The target was the TGS domain of MJ1332, an uncharacterized GTP-binding protein from Methanocaldococcus jannaschii.

Its sequence: DMIVVYPVEDENKFSDKQGNVLPDAFLVKKGSTARDLAYKVHTELGEKFIYAIDAKKKIRVGADYELKHNDIIKIVS

The starting antibody Fv: VH: QVQLQQSGPRLVRPSQTLSLTCAISGDSISNSEFAWSWIRQSPSRGLEWLGRTYPSGSGYNDYAVSVKSRITVNPDTSRNQFTLQLNSVTPEDTALYYCAREDLWDPAFDIWGQGTLVTVSS VL: QSALTQPASVSGSPGQSITISCTGTSSDIGGIPLVSWYQQHPDKAPKVLLYEVSKRPSGVSSRFSGSKSGNTASLTISGLQAEDQADYHCSSFTKRLTWVFGGGTKLTVL

Predicted starting complex, target first:
């Protein structure tokens, strides 16, 4: 009942802000939202959440966007 | 240098469909940093954002509530352009229409087309 | 009407500073730091001056600055020059992934 998601700094490179190419994987419950992921990454990211970018679909998504397994998500706050 | 060049008819009759095209040069419509938007301007309403299409295609478009039932924005990757269709127009749709490049990461409209004045009248 | 409220006009003399306000609600300006400002000369397309409240794109003069307090964002133009005479529009990104604009402000340099 868990899914794996990847918060990233650069959706094209699947890297963090320092240029690392191996993104951290996060386990979240199925049904978790983009804002839920932001909180799991860092409390401040969740509190200051504005929107996210789904890197595979290359779209903006809102706080209530339901995550899917293997989603790659850039959080904008 | 990136430029947006607009084309389309300038007179449309009420109840018809307004269609405009925005051709992109110096960048690709598939560039993942940007989305592609239509914005219009009228004396009574000022600037009004209408909708956007994303690099990944039209299945994920976002539209302004005021026009949502009548609008379609279509990307054309083979021609590196995108179009606006606004159905069932009335004289209240008379406006100066702009296409614009929308920065996904640092939200703003950083490049605008030259504008197309569309008059809707009988 | 416009979702964001701007004064219809402001004026100033060369060398002065002026401020243009843009007032919305907690759901657009108050709760979201994604305000942008556009300058529009007659018969020209708008040009972005500021994004994310106060950030300047490359090539925009440091005379343009921005701030936000509560539900009001502000554009300040210091050292006013004749070429600053234009219309100024604020815009805010909403949590519905849409944009709303102010009604615009005509700046006259006297």
């Amino acid at each position: 009942d868990m899914i794996v998601v990847y918060p990233v700094e650069d959706e094209n490179k699947f890297s963090d802000k320092q240029g690392n190419v191996l993104p951290d994987a996060f386990l979240v419950k199925k049904g978790s939202t983009a804002r839920d992921l932001a909180y799991k990454v860092h409390t401040e990211l969740g509190e200051k959440f504005i929107y996210a970018i789904d890197a595979k679909k290359k779209i903006r998504v809102g706080a209530d966007y339901e995550l899917k397994h293997n989603d790659i998500i850039k959080i904008v706050s | 240098q990136v430029q947006l060049q607009q084309s389309g008819p300038r007179l449309v009759r009420p109840s018809q469909t307004l269609s405009l095209t925005c051709a992109i040069s110096g960048d690709s419509i598939s560039n993942s940093e940007f989305a592609w938007s239509w914005i219009r301007q009228s004396p009574s309403r000022g600037l009004e954002w209408l909708g956007r299409t994303y690099p990944s295609g039209s299945g994920y478009n976002d539209y302004a509530v005021s026009v949502k039932s009548r609008i379609t924005v279509n990307p054309d990757t083979s021609r590196n352009q995108f179009t606006l269709q606004l159905n069932s127009v009335t004289p209240e749709d008379t406006a100066l229409y702009y296409c614009a490049r929308e920065d996904l990461w640092d939200p703003a409209f950083d490049i605008w087309g030259q504008g197309t004045l569309v008059t809707v009248s009988s | 009407q416009s979702a964001l409220t701007q004064p219809a006009s402001v004026s100033g003399s060369p060398g002065q500073s002026i401020t243009i306000s843009c007032t919305g609600t907690s759901s657009d300006i108050g709760g979201i730091p994604l305000v942008s400002w556009y300058q529009q000369h007659p018969d020209k397309a708008p040009k972005v001056l500021l994004y994310e409240v106060s950030k300047r794109p490359s090539g925009v003069s440091s005379r343009f600055s921005g701030s936000k307090s509560g539900n009001t964002a502000s554009l300040t133009i210091s050292g006013l020059q004749a070429e600053d005479q234009a219309d100024y529009h604020c815009s805010s990104f909403t949590k519905r992934l849409t944009w709303v604009f102010g009604g615009g402000t005509k700046l006259t340099v006297l």

All the structures and binding effects here were predicted by a model, and experiments might tell a different story.

The first design combined H:Ser32→Thr, H:Glu102→Trp and L:Pro33→Ile, and it ranked far below the start, which remained the baseline. (H: and L: mark the heavy and light chains, each numbered sequentially; target residues have no prefix.) Originally, H:Ser32 lay against Lys58, L:Pro33 against Ile50, and H:Glu102 formed a salt bridge with Arg60. Removing that bridge was a plausible cost, but the mutant could not be placed reliably on the target.

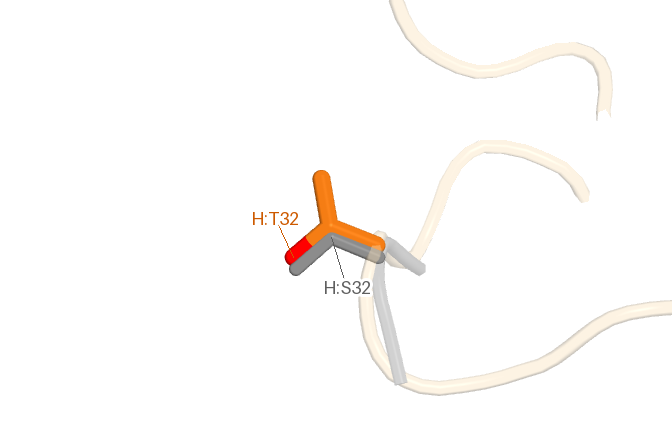
H:Ser32→Thr, with the old binder laid onto the new pose; old side chains are gray, new ones orange and target residues blue, though none is near enough to draw here. In every panel, a dashed line is a polar contact in that particular model; the text goes by what most predictions agree on, which may be fewer bonds.

Pairing H:Tyr60→Asp with L:Pro33→Ile probably ranked lower. The tyrosine had covered Lys57 and Ile59, whereas aspartate reached only Ile59, and L:Ile33 merely grazed Ile50 and Ser77. Among other shifts, H:Leu104 lost its backbone hydrogen bond to Tyr51, while L:Lys95 gained a bond to the Phe49 backbone.

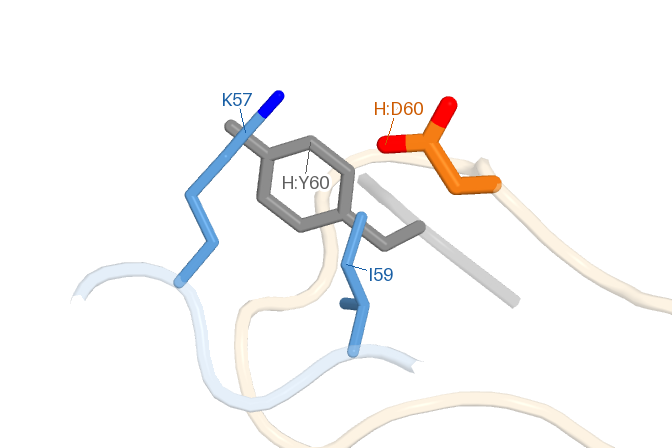
H:Tyr60→Asp beside Lys57 and Ile59.

The calculation strongly disfavored H:Pro107→Glu with L:Phe93→Arg. Both original residues had rested against Tyr51 and Arg60. No dependable complex emerged, so it was only an inference that this patch preferred nonpolar rings to charged groups.

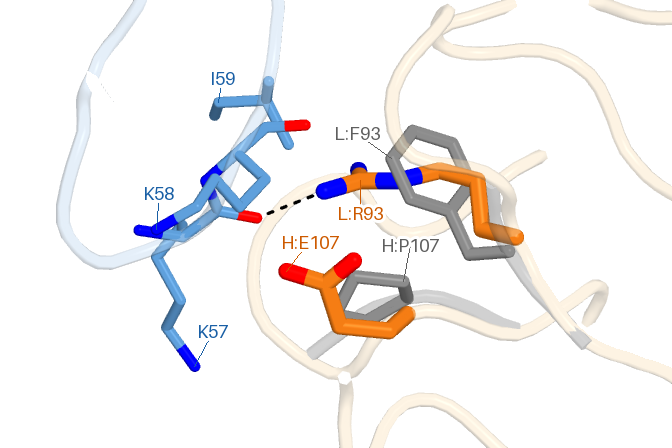
L:Phe93→Arg and H:Pro107→Glu with Lys57, Lys58 and Ile59, the old binder overlaid on the new pose.

Next came H:Leu104→Trp and L:Pro33→Phe, which ranked far lower. H:Leu104 had bonded to Tyr51 through its backbone and leaned on Arg60. Either large ring might have crowded the interface, but the modelled arrangement was too uncertain to say.

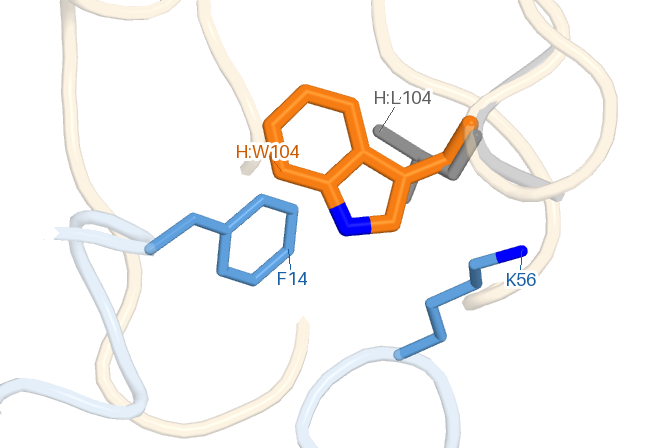
H:Leu104→Trp with Phe14 and Lys56, the old binder overlaid on the new pose.

H:Leu104→Asp with L:Leu97→Tyr was expected to hurt badly. Both leucines had touched Arg60, and L:Leu97 also met Val61. Offering that arginine another acid might sound attractive, yet this pair left the antibody without a trustworthy placement.

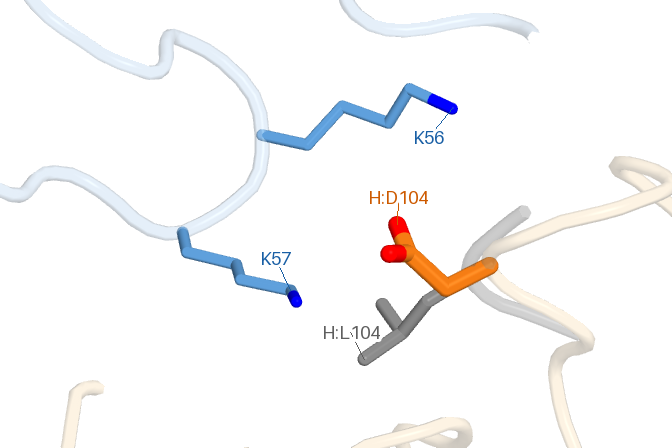
H:Leu104→Asp with Lys56 and Lys57, the old binder overlaid on the new pose.

The design carrying H:Ser32→Gly and L:Thr98→Ser ranked higher and became the baseline. Glycine only brushed Lys58, where serine had packed, and L:98 had no steady target contact in either form. The contacts did not explain the gain.

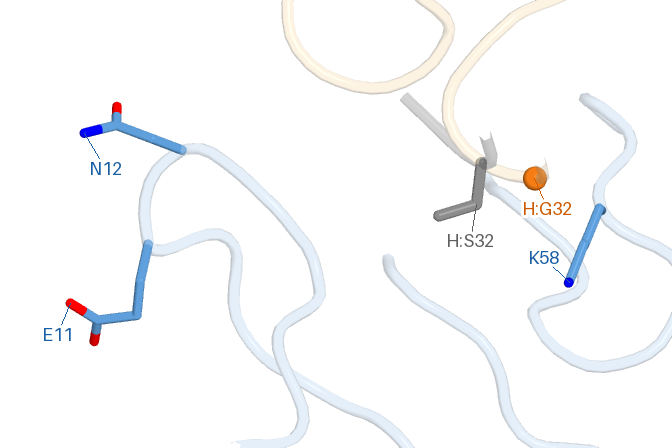
H:Ser32→Gly near Glu11, Asn12 and Lys58.

On that baseline, H:Asp106→Gln and L:Lys95→Leu ranked lower. H:106 made no lasting contact before or after. The leucine settled against Ile50, which the lysine had only skimmed, but elsewhere H:Ser56 lost its bond to the Lys57 backbone and H:Trp105 left Lys74. The new contacts apparently did not compensate.

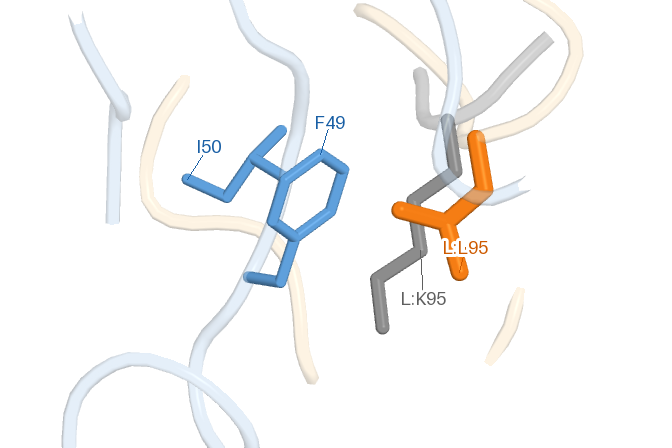
L:Lys95→Leu beside Phe49 and Ile50.

Together, H:Gly57→Ser, H:Trp105→Asp and L:Lys95→Arg were favored by the calculation, and all three were carried forward. The tryptophan had lain on Ile53 and Lys74; aspartate instead made a salt bridge with Lys74, despite the like charge of nearby Glu11. L:Arg95 turned a glancing contact into a hydrogen bond to the Phe49 backbone, while H:Ser57 had no steady partner. Either new polar interaction could have contributed.

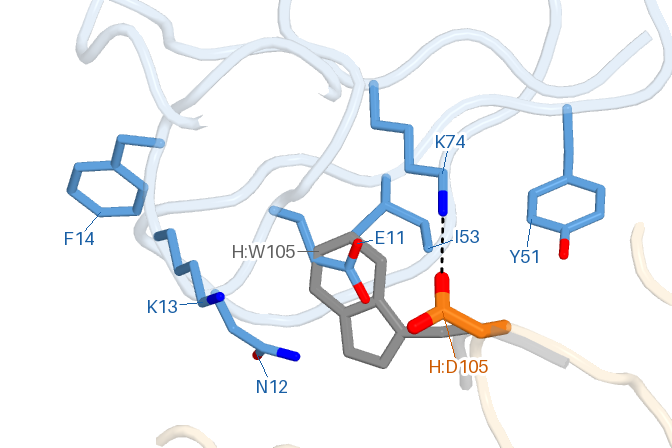
H:Trp105→Asp among target residues including Glu11, Tyr51, Ile53 and Lys74.

Combining H:Asp105→Met, L:Pro33→Tyr and L:Arg95→Phe gave a design that ranked far lower. It removed the side chains that bonded to Lys74 and Phe49 and put a large ring where proline had met Ile50. With no credible complex to inspect, those possible costs could not be separated.

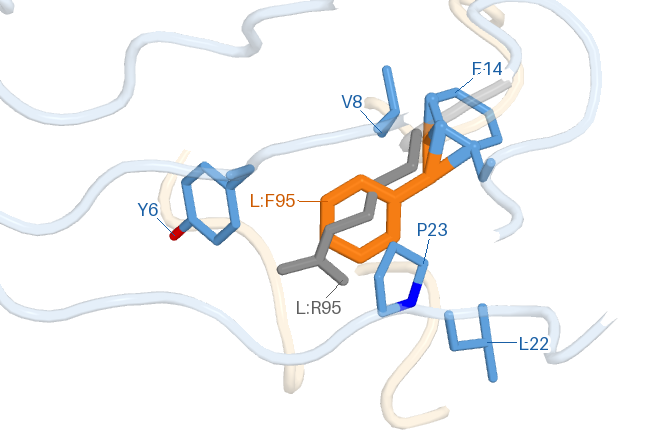
L:Arg95→Phe with Tyr6, Val8, Phe14, Leu22 and Pro23, the old binder overlaid on the new pose.

H:Ser56→Ala, L:Gly31→Lys and L:Phe93→Tyr left the ranking about level and were not kept. The alanine traded a faint touch on Lys57 for packing on Lys58, and L:31 stayed unengaged. L:Tyr93 met Ile50, Tyr51 and Arg60 just as phenylalanine had, suggesting room for the extra hydroxyl.

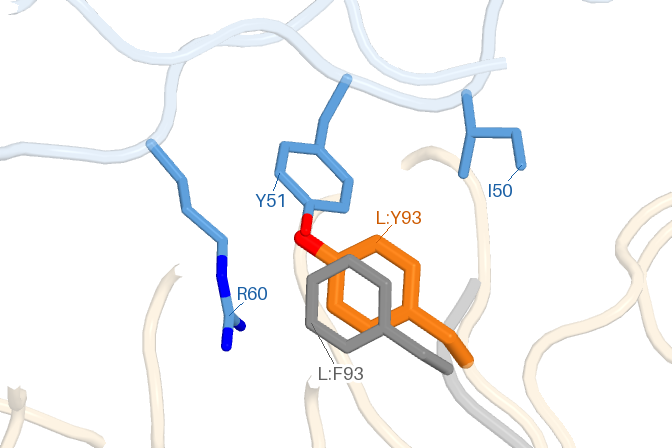
L:Phe93→Tyr beside Ile50, Tyr51 and Arg60.

The neighboring mutations H:Asp103→Ser and H:Leu104→Ile ranked slightly higher and entered the baseline. Both positions kept their backbone bonds to Arg60, and H:104 its bond to Tyr51, while its side chain shifted from Arg60 to Ile53. H:Tyr54 also gained a bond to the Arg60 backbone. Isoleucine tends to favor an extended backbone, which may have suited these target strands, though its effect was not isolated.

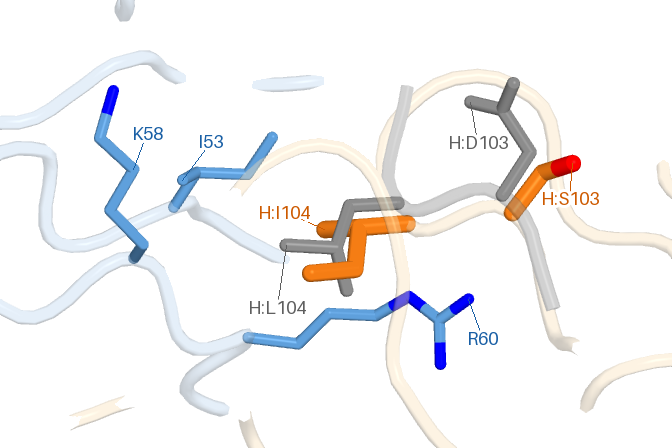
H:Leu104→Ile and H:Asp103→Ser with Ile53, Lys58 and Arg60.

H:Ile104→Tyr with H:Asp105→Leu was heavily disfavored. The tyrosine spread across Ile53, Lys58, Ile59 and Arg60 and bonded to the Ile59 backbone. However, both positions lost their backbone bonds to Tyr51, and the leucine sat against Glu11 with no bridge to Lys74. Broader packing seemed a poor exchange for those polar interactions.

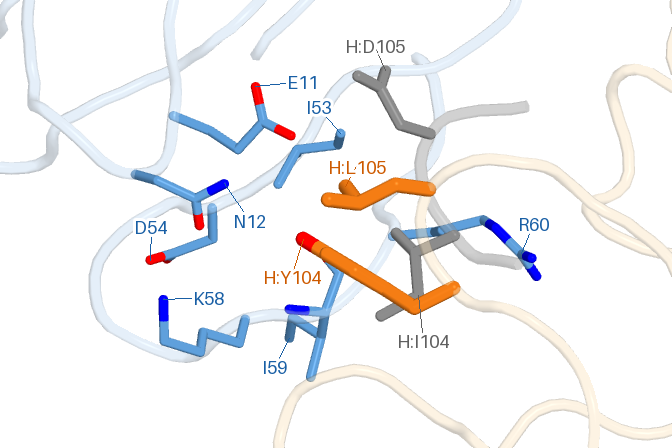
H:Ile104→Tyr and H:Asp105→Leu among residues including Glu11, Ile53, Ile59 and Arg60.

A design with H:Asp105→Lys, L:Ile32→Ala and L:Pro57→Ala ranked lower. The lysine kept the backbone bond to Tyr51 but replaced the salt bridge with a like charge beside Lys74. L:Ala32 gave up the packing on Ile50, and L:57 had no steady contact either way. Charge reversal was one suspect among three changes.

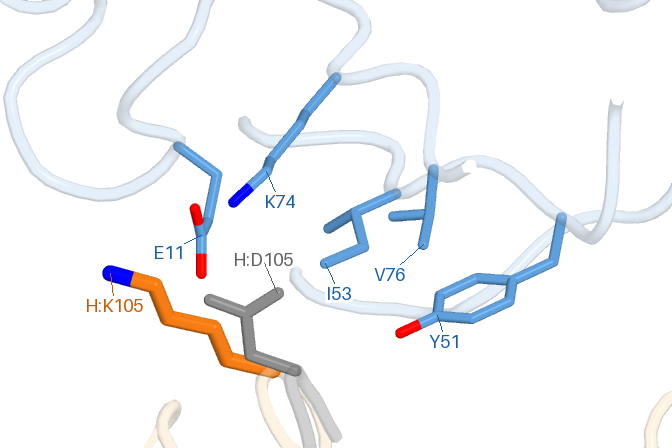
H:Asp105→Lys with Glu11, Tyr51, Ile53, Lys74 and Val76.

Within the heavy chain, H:Gly32→Tyr, H:Tyr54→Asp and H:Tyr60→Val were expected to hurt severely. The two original tyrosines had covered Lys57, Ile59 and Arg60 between them, and the glycine had lightly touched Lys58. Losing those rings or adding bulk at H:32 might have been responsible, but the new geometry was unreliable.

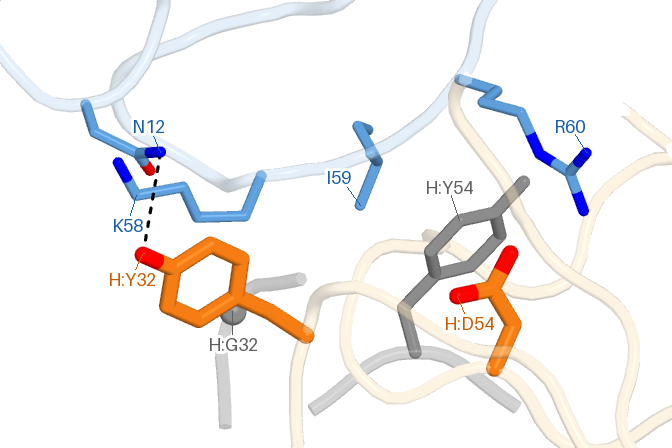
H:Tyr54→Asp and H:Gly32→Tyr with Asn12, Lys58, Ile59 and Arg60.

H:Arg52→Val and L:Phe93→Trp ranked far below the baseline. H:Arg52 had sat near the like-charged Arg60, so removing it might have seemed a relief, yet no convincing complex formed in the model. Perhaps the arginine supported its own loop, or tryptophan was too large for the site against Tyr51 and Arg60 that had accepted tyrosine.

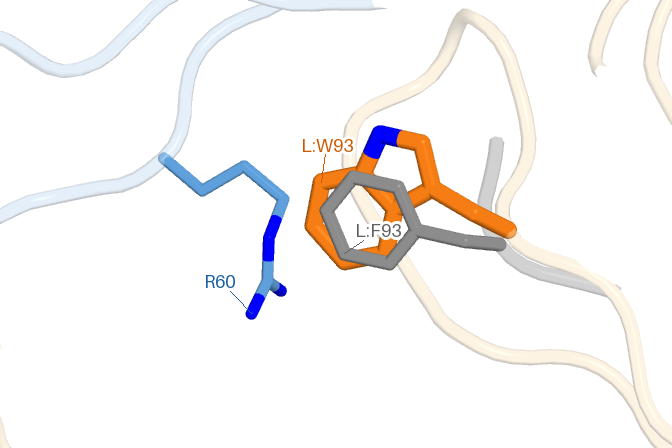
L:Phe93→Trp with Arg60, the old binder overlaid on the new pose.

The calculation slightly favored L:Ile32→Ser with L:Trp99→Tyr, and this became the baseline. Serine kept only a trace of the contact with Ile50, the new tyrosine just reached Arg60, and H:Tyr54 lost its bond to the Arg60 backbone. None of this accounted well for the improvement.

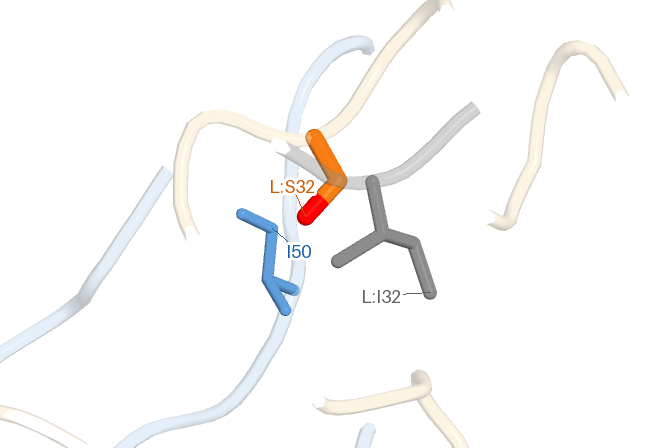
L:Ile32→Ser beside Ile50.

H:Asp105→Lys then returned alongside L:Ser32→Ala; the design ranked about the same, and the baseline stood. Lysine again placed a like charge by Lys74, and the alanine grazed Ile50 and Ser77. H:Tyr54 regained its bond to Arg60, while H:Ile104 lost its bond to Tyr51, which H:Lys105 still held through its backbone. The salt bridge therefore appeared dispensable here, weakening the case that charge reversal alone caused the earlier drop.

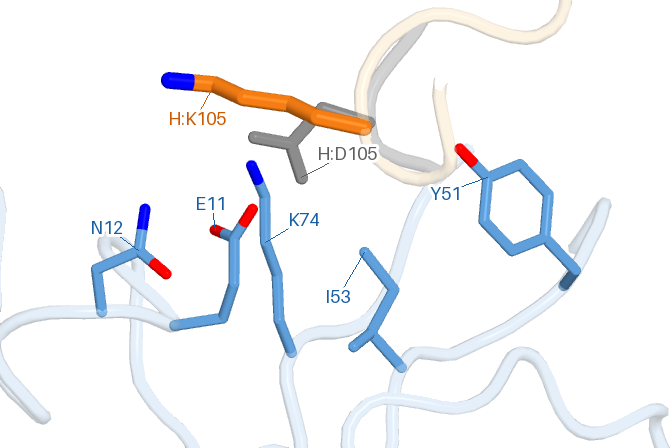
H:Asp105→Lys with Glu11, Asn12, Tyr51, Ile53 and Lys74.

H:Ser56→Ala, H:Asp106→Asn and L:Pro33→Asp were expected to help a little, and were adopted. H:56 lost its faint contacts with Lys57 and Lys58, H:Asn106 began to brush Tyr51, and L:33 came away from Ile50. The source of the gain was unclear, but the proline's packing was evidently not required.

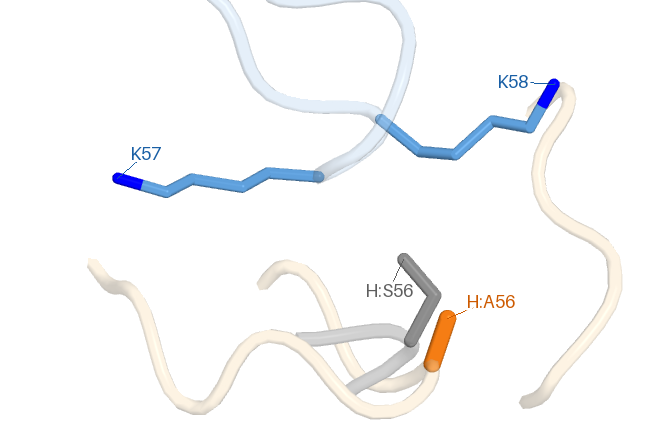
H:Ser56→Ala near Lys57 and Lys58.

With H:Ile104→Trp and L:Arg95→Leu, the design ranked far lower. Tryptophan reached beyond Ile53 to Glu11, Lys58, Ile59 and Arg60, but its backbone no longer bonded to Tyr51, and the neighboring H:Asp105 lost its bridge to Lys74. L:Leu95 lay against Phe49 and Ile50 without the arginine's hydrogen bond. Again, wider packing came at the expense of polar bonds.

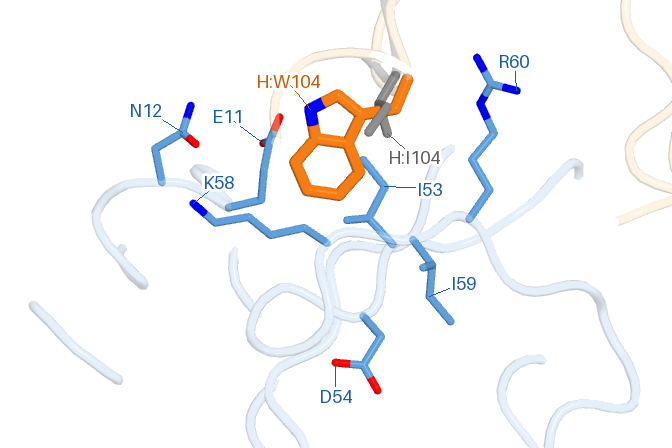
H:Ile104→Trp among residues including Glu11, Ile53, Lys58 and Arg60.

The best design overall was thus the baseline that had added H:Ser56→Ala, H:Asp106→Asn and L:Pro33→Asp, and it ranked far above the start, with a confidently predicted interface. It also carried H:Ser32→Gly, H:Gly57→Ser, H:Asp103→Ser, H:Leu104→Ile, H:Trp105→Asp, L:Ile32→Ser, L:Lys95→Arg, L:Thr98→Ser and L:Trp99→Tyr.

Its sequence: VH: QVQLQQSGPRLVRPSQTLSLTCAISGDSISNGEFAWSWIRQSPSRGLEWLGRTYPASSGYNDYAVSVKSRITVNPDTSRNQFTLQLNSVTPEDTALYYCARESIDNPAFDIWGQGTLVTVSS VL: QSALTQPASVSGSPGQSITISCTGTSSDIGGSDLVSWYQQHPDKAPKVLLYEVSKRPSGVSSRFSGSKSGNTASLTISGLQAEDQADYHCSSFTRRLSYVFGGGTKLTVL

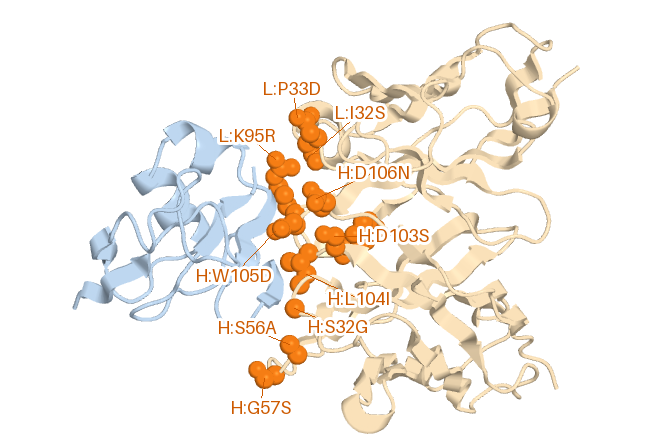
The whole final complex, with the target pale blue, the binder pale orange and side chains that differ from the start as orange spheres.

So what did this target want? The predictions favored a binder centered on Arg60 and Tyr51, both in target strands. The third heavy-chain loop supplied an acid, H:Glu102, for Arg60, and backbone hydrogen bonds from H:103 through H:105 to those two residues. A medium-sized aliphatic side chain suited H:104, with isoleucine resting on Ile53. Aspartate at H:105 paired with Lys74, although lysine was tolerated in one setting.

Around that center, the favored designs kept the rings of H:Tyr54 and H:Tyr60 along Lys57, Ile59 and Arg60, and H:Pro107 and L:Phe93 against Tyr51 and Arg60. L:Leu34 covered Ile50 and Tyr51, L:Leu97 extended the nonpolar contact to Val61, and L:Arg95 offered a long hydrogen-bond donor to the Phe49 backbone.

The predictions disfavored designs with an aromatic or acidic residue at H:104, hydrophobic replacements at L:95, bulky hydrophobic ones at L:33, or arginine or tryptophan at L:93. Designs that gave up H:Glu102, H:Pro107, the two tyrosines or even the like-charged H:Arg52 also fell behind. Because every mutation came with others, these were patterns rather than isolated effects, but they favored preserving the backbone bonds to Tyr51 and Arg60 over covering more of the target with larger side chains.